# Minibinder design review: an Actinomycetes LysR family regulator

The target was a LysR family transcriptional regulator from Actinomycetes.

Target sequence: MDLNLLKGLDALLEHRSVQDAAAQLGLTQPAVSRILARLRTATGDAILVRAGREMVPTGRALELRDEVRDLVARAESVLAPRRRPRSCDVVARVHRPLPRRVPVGGRADPRTDGG

Starting binder sequence: MARRPRPDEFDDDDLLTLALDFPPEFREVFLDLLEEFDGRLTPEIRRALYNAYYDYQEGGTPKLRAFRRAMRRYRREFKRRL

This is the structural model for those sequences.
Amino acid sequence: MDLNLLKGLDALLEHRSVQDAAAQLGLTQPAVSRILARLRTATGDAILVRAGREMVPTGRALELRDEVRDLVARAESVLAPRRRPRSCDVVARVHRPLPRRVPVGGRADPRTDGG
Amino acid sequence: MARRPRPDEFDDDDLLTLALDFPPEFREVFLDLLEEFDGRLTPEIRRALYNAYYDYQEGGTPKLRAFRRAMRRYRREFKRRL
Repeated sequence: MDLNLLKGLDALLEHRSVQDAAAQLGLTQPAVSRILARLRTATGDAILVRAGREMVPTGRALELRDEVRDLVARAESVLAPRRRPRSCDVVARVHRPLPRRVPVGGRADPRTDGG
Repeated sequence: MARRPRPDEFDDDDLLTLALDFPPEFREVFLDLLEEFDGRLTPEIRRALYNAYYDYQEGGTPKLRAFRRAMRRYRREFKRRL
């Protein structure tokens, strides 16, 4: 499983274009074409197909989109350079641990704004 | 018989994905050529890929041998011009 494969999927689904995905990723167009070929082999799905004069994602690709975007964002966060000597974020956990997601849109707290 | 679209009716994204339907040895020749030219499709390569795609749909793998031969000739000729 290649991180560039996941980043390629995210860019391809966002732009629906090998050319535009390549520009965003800083890769050549043939490199992105090879990524699409590998995605097709790995998923068994076409991922991006021609519909008339446009390229559109498959239904399978759309189902994976949110998960792949989340994985790419997490990977980039882990690899992002931290300016301080790696102690700032580790010791800044004062009030609440931030690692949990807040499901604000669910049926959790029925708090109203105008209330 | 279905009407073949003209080469200008395929944009570069269509052609880059159409090449993925080829067997790997033919696809790699095409992609190697594009890598050498920084991923830009020339009108000649676009026409060759478009013709090969439709010829392949009708005649199968033997048509791709002619495409491979043509692409290797283009690659050699472009090197001479550079």

None of these binders was made or tested, and all structures and binding effects are computed predictions.

1. L18Y+L20A yielded a binder predicted to grip the target more firmly than the starting design. On the binder's first helix, Leu20 had rested against target Ser33, Leu36, Ala37 and Arg40; Ala20 kept Leu36 and Ala37. Tyr18 only grazed target Arg50. The binder also gained a backbone hydrogen bond from Thr17 to target Arg40 and a contact from Arg27 to target Ala37, so the smaller side chain may have let it sit closer. This candidate became the parent, the basis for further changes.

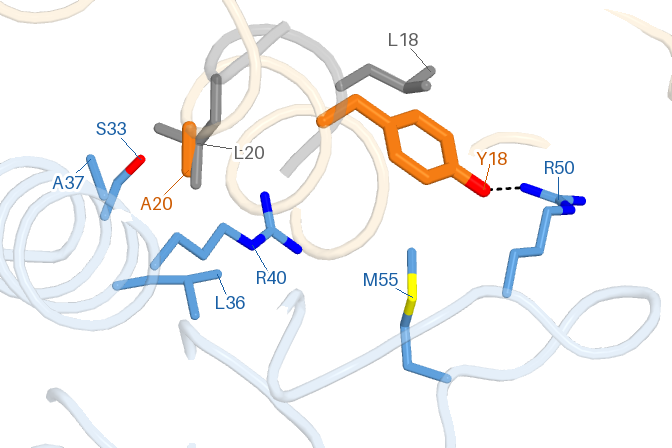
L20A and L18Y, with old side chains in gray, new ones in orange and target residues, including Leu36, Ala37 and Arg50, in blue. Each close-up shows one of several predicted models, with close polar atoms joined by dashes; some don't hold up in repeat predictions, and the text doesn't count them.

2. D21E+D32P sharply weakened predicted affinity, and the parent was kept. Binder Asp21 and Asp32 had formed salt bridges with target Arg40 and Arg34, respectively. The candidate could not be placed reliably on the target. Proline may have disrupted the second helix, or the longer glutamate may have misplaced its charge.

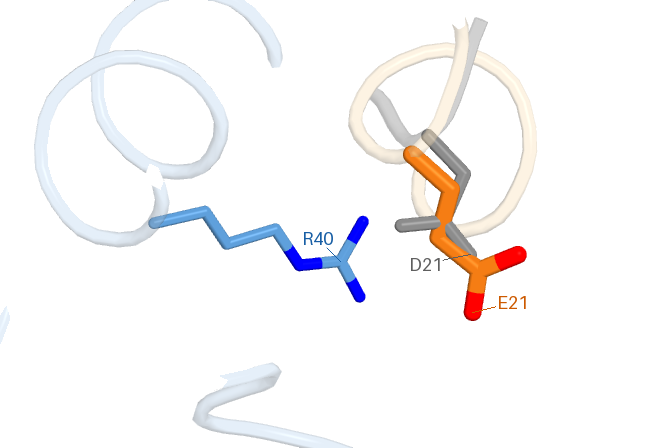
D21E beside target Arg40.

3. With L16Y+T17I+Y74L, the binder was expected to bind more tightly. In the first helix, Tyr16 kept leucine's contacts with target Val18, Gln29 and Ser33 and also reached Pro30. Binder Ile17 added target Val18 to the Leu36 and Met55 that threonine had touched. Fuller coverage of this nonpolar surface plausibly outweighed losses elsewhere, including the salt bridge from binder Asp32 to target Arg34. Position 74, in the fourth helix, made no lasting target contact. All three changes were carried forward.

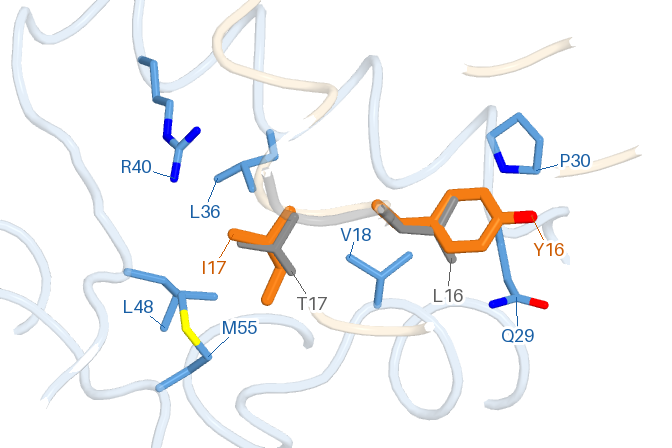
L16Y and T17I among target Val18, Pro30, Leu36 and Met55.

4. Y16L+E28K gave a binder predicted to hold the target far less firmly than the parent, and was dropped. No dependable binding arrangement emerged. The changes removed the ring that reached target Pro30 and replaced the second helix's Glu28, a salt-bridge partner of target Arg34, with a positive charge likely to repel it.

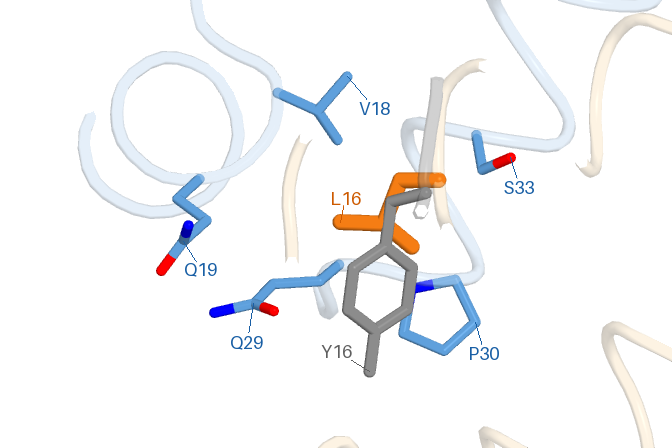
Y16L near target Val18, Gln29, Pro30 and Ser33.

5. F10I+I17Q+A20E greatly lowered computed affinity and was not kept. Phe10, in a binder loop, had only brushed target Arg50, whereas binder Ile17 and Ala20 had covered target Val18, Leu36, Ala37 and Met55. The candidate's placement was uncertain, but burying an amide and a charge against that nonpolar patch would probably be costly.

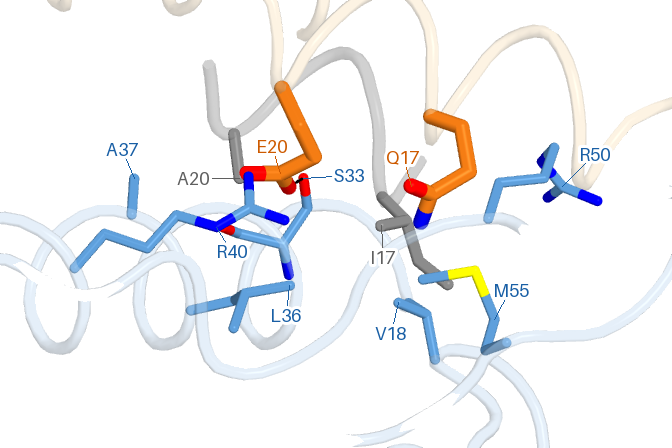
I17Q and A20E with target Val18, Leu36, Ala37 and Met55.

6. With F10Q+Y16L, the binder was expected to bind much less tightly, so the parent stayed. Leu16 still touched target Val18 and Gln29 but no longer lay against Pro30 or Ser33, although the backbone hydrogen bond to Ser33 survived. Binder Gln10 lost the faint contact with target Arg50. Losing the tyrosine ring was a likely cost, and the restored salt bridge from binder Asp32 to target Arg34 did not compensate.

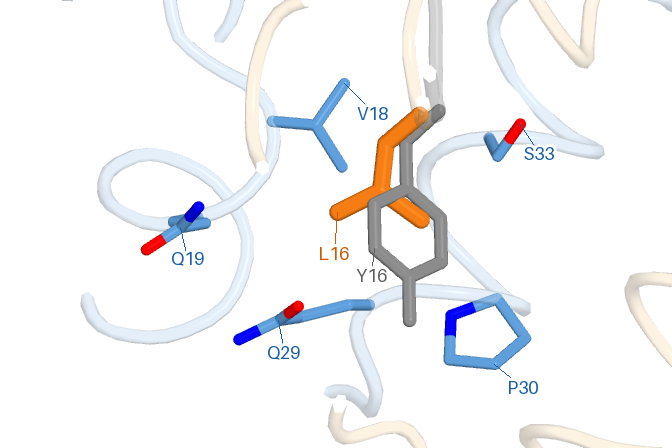
Y16L with target Val18, Gln19, Gln29, Pro30 and Ser33.

7. Y16L+D21Q+L31F produced a far weaker predicted grip than the parent's and was set aside. The model offered no trustworthy complex. Besides removing Tyr16, the changes neutralized the binder's partner for target Arg40 and enlarged its Leu31, which had fitted against target Pro30, Ser33 and Arg34 from the second helix. Any of the three could have contributed.

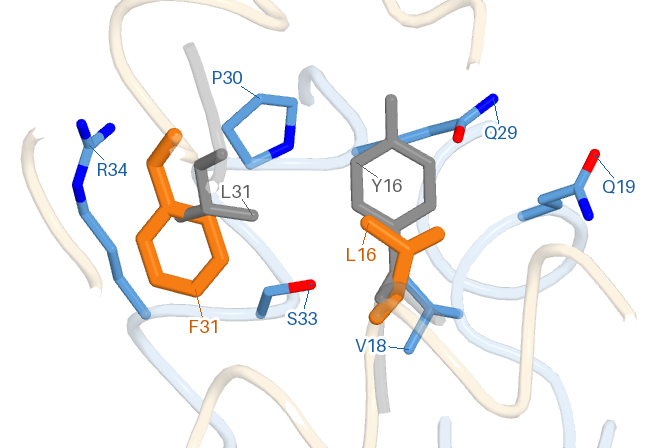
Y16L and L31F around target Gln29, Pro30, Ser33 and Arg34.

8. A20V+E28G severely reduced predicted affinity and was discarded, its binding geometry unresolved. Branched valine may have fitted poorly where binder Ala20 met target Leu36 and Ala37. Glycine removed the charge that paired with target Arg34 and may also have loosened the binder's second helix.

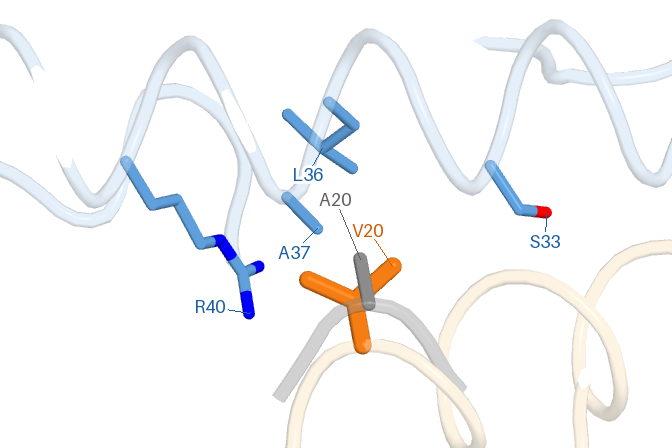
A20V facing target Ser33, Leu36, Ala37 and Arg40.

9. With F10Y+A19F, binding was expected to be much looser, and the parent was retained. Binder Tyr10 lost the light touch on target Arg50, while Phe19 in the first helix only skimmed target Ser33, as alanine had. The binder shifted on the target, possibly to accommodate the added bulk, but the contacts alone did not explain so large a loss.

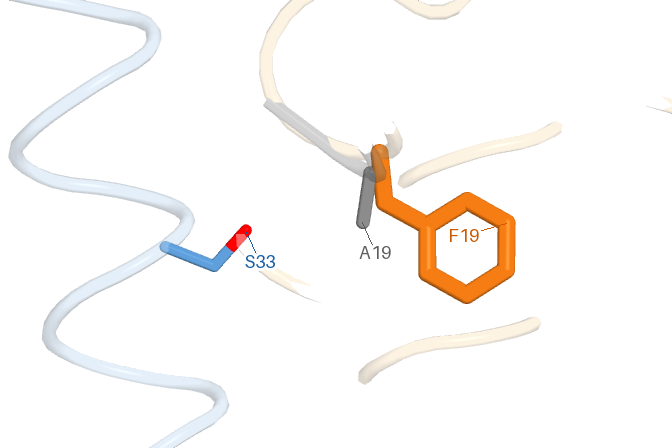
A19F next to target Ser33.

10. D13N+R27M yielded a binder predicted to grip more firmly, and it became the parent. In the first helix, Asn13 preserved the hydrogen bonds to the backbone of target Val18 and Gln19, lost one to Ser17, and lay against Gln19 instead of Val18. In the second helix, Met27 kept the contact with target Ala37 and added Arg34. Removing a positive charge near that arginine may have helped, though neither change was tried alone.

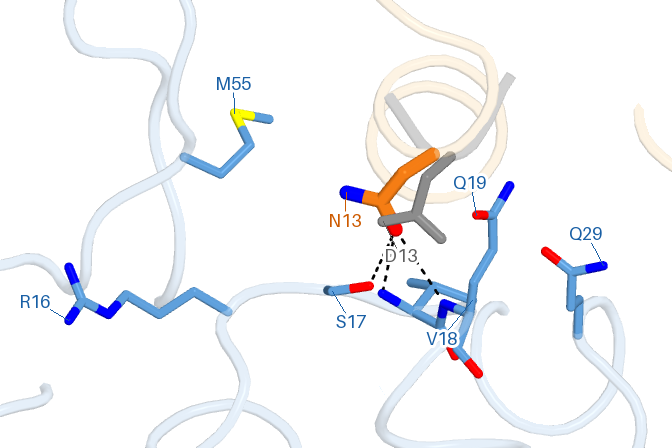
D13N alongside target Ser17, Val18 and Gln19.

11. I17H+Y18L+L31H cut modelled affinity steeply and was not adopted. No reliable complex was obtained. Binder Ile17 had contacted target Val18, Leu36 and Met55, and binder Leu31 had contacted target Pro30 and Ser33. The more polar histidine probably suited these sites poorly. The binder also gave up Tyr18, which by then leaned on target Met55.

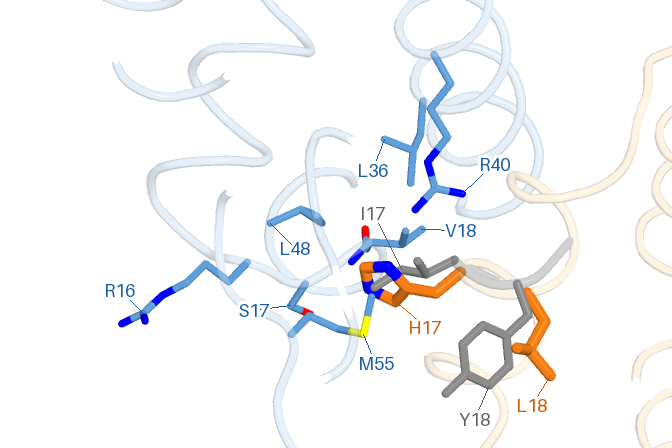
I17H and Y18L near target Val18, Leu36 and Met55.

12. With D12E+Y18L, the binder was expected to bind about as tightly as the parent, which stayed in place. Glu12, early in the first helix, gained a marginal contact with target Gln29, while binder Leu18 lost tyrosine's contact with target Met55. This suggested that Tyr18 was dispensable here and that the histidines were the main problem in the previous candidate.

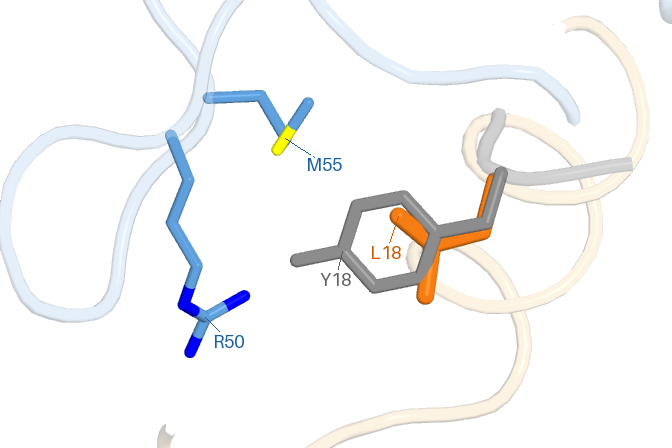
Y18L with target Arg50 and Met55.

13. I17Q+E28K gave a binder predicted to hold on far less firmly than the parent, and was rejected. Its position on the target was unclear. Glutamine put a polar group where binder Ile17 had met target Val18, Leu36 and Met55, and lysine reversed the charge facing target Arg34. Their effects could not be separated.

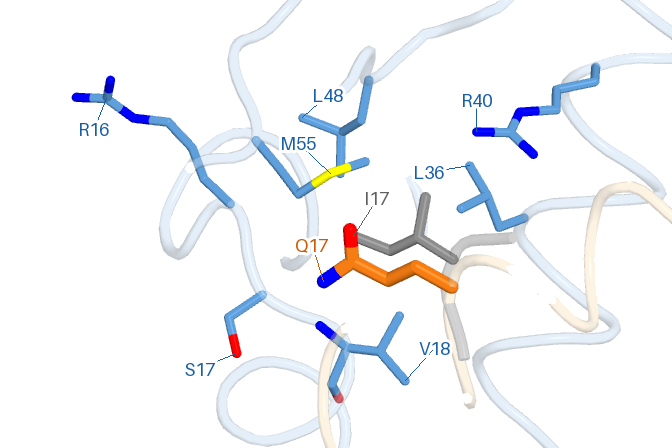
I17Q among target Val18, Leu36, Arg40 and Met55.

14. D8F+A20P+E28Q greatly weakened predicted affinity and was dropped, with no convincing fit to the target. The binder's loop residue Asp8 had made no stable target contact. More likely causes were proline distorting the first helix opposite target Leu36 and Ala37, and neutral glutamine forfeiting the salt bridge to target Arg34.

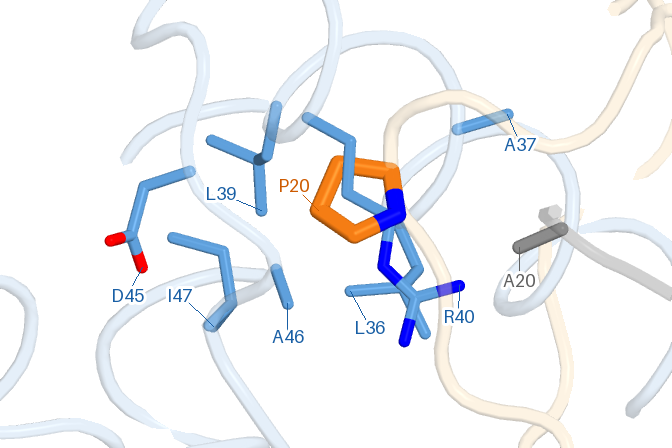
A20P, overlaid on the parent's pose, near target Leu36, Ala37 and Arg40.

15. With F10Y+D14V+Y16L, the binder was expected to bind far less tightly, and the parent stood. Tyr10 gained a hydrogen bond to target Arg50, the first helix's Val14 settled against target Met55, and binder Asp32 and Glu35 formed salt bridges with target Arg34. These gains may have been outweighed by binder Leu16 again missing target Pro30, or by the removal of Asp14's negative charge from the binder near target Arg50.

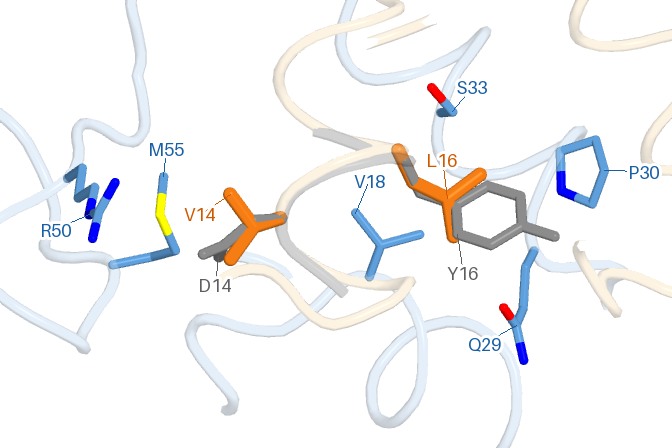
Y16L and D14V with target Val18, Pro30, Arg50 and Met55.

16. F10Y+Y18Q+L31F produced a much weaker computed grip than the parent's and was not kept. The replaced binder residues had rested on the target: Phe10 on Arg50, Tyr18 on Met55, and Leu31 on Pro30 and Ser33. The new contacts could not be established. Since position 18 had tolerated leucine, suspicion fell more on Tyr10 or on crowding by Phe31.

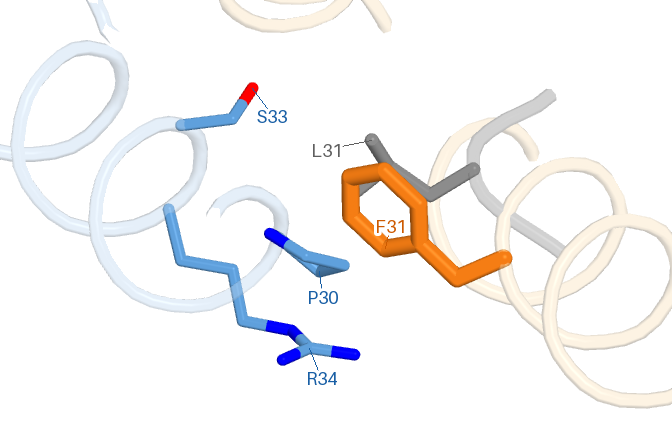
L31F beside target Pro30, Ser33 and Arg34.

17. P5L+I45D+A48D improved predicted affinity, and all three changes were kept. In the binder's opening loop, Leu5 lay against target Arg50, which proline had scarcely reached. Binder Asp38 also gained a hydrogen bond to target Gln29. Positions 45 and 48, in the third helix, had no persistent target contact before or after, although added negative charge might have complemented this arginine-rich target from a distance.

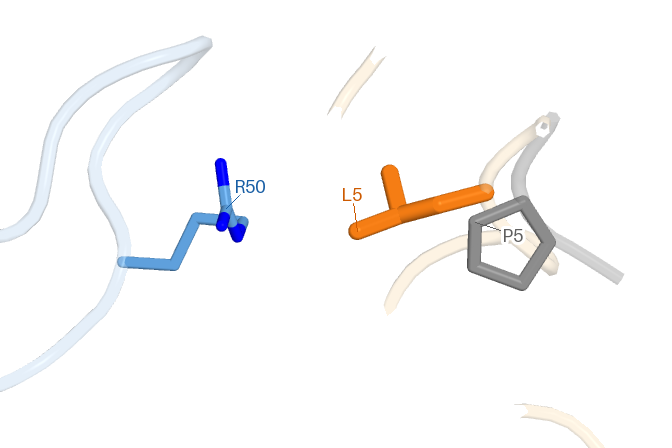
P5L next to target Arg50.

Candidate 17 was the best overall and was predicted to bind far better than the starting design, with a confidently modelled interface. It carried P5L+D13N+L16Y+T17I+L18Y+L20A+R27M+I45D+A48D+Y74L.

Final binder sequence: MARRLRPDEFDDNDLYIYAADFPPEFMEVFLDLLEEFDGRLTPEDRRDLYNAYYDYQEGGTPKLRAFRRAMRRLRREFKRRL

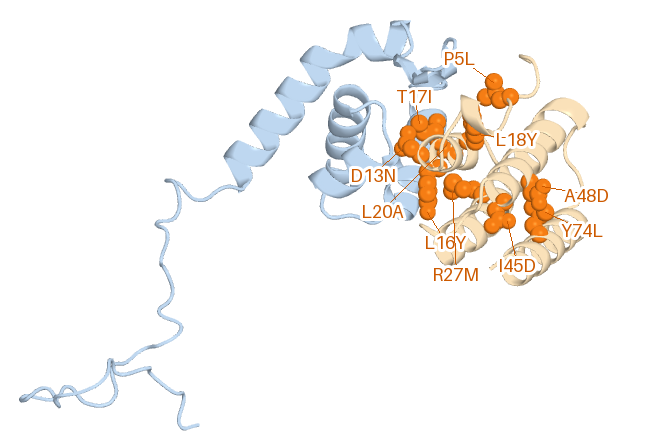
The whole final complex, with the target in pale blue, the binder in pale orange and side chains that differ from the start as orange spheres.

Because every candidate combined changes, the preferences at individual positions remained inferences. The predictions favored a largely nonpolar center on the binder: aromatic Tyr16 against target Val18, Gln29 and Pro30; aliphatic Ile17 against target Leu36 and Met55; and small Ala20 against target Leu36, Ala37 and Arg40. From the second helix, Met27 and Leu31 extended this coverage over target Pro30, Ser33, Arg34 and Ala37.

Around that center, the predictions favored acids facing the target's arginines, with binder Asp21, Glu28 and Asp14 paired with target Arg40, Arg34 and Arg50, respectively. Binder Asn13 supplied hydrogen bonds to target Ser17 and the backbone of Val18 and Gln19. Binder Leu5 and Tyr18 also engaged target Arg50, though Tyr18 had appeared replaceable in an earlier parent.

The predictions argued against combinations that returned binder position 16 to leucine, made 17 polar, put valine, glutamate or proline at 20, or put phenylalanine or histidine at 31. They also disfavored those that replaced Phe10, Asp14, Asp21 or Glu28, enlarged Ala19, or introduced proline into an interface helix. Extra contacts at the edge did not make up for these changes.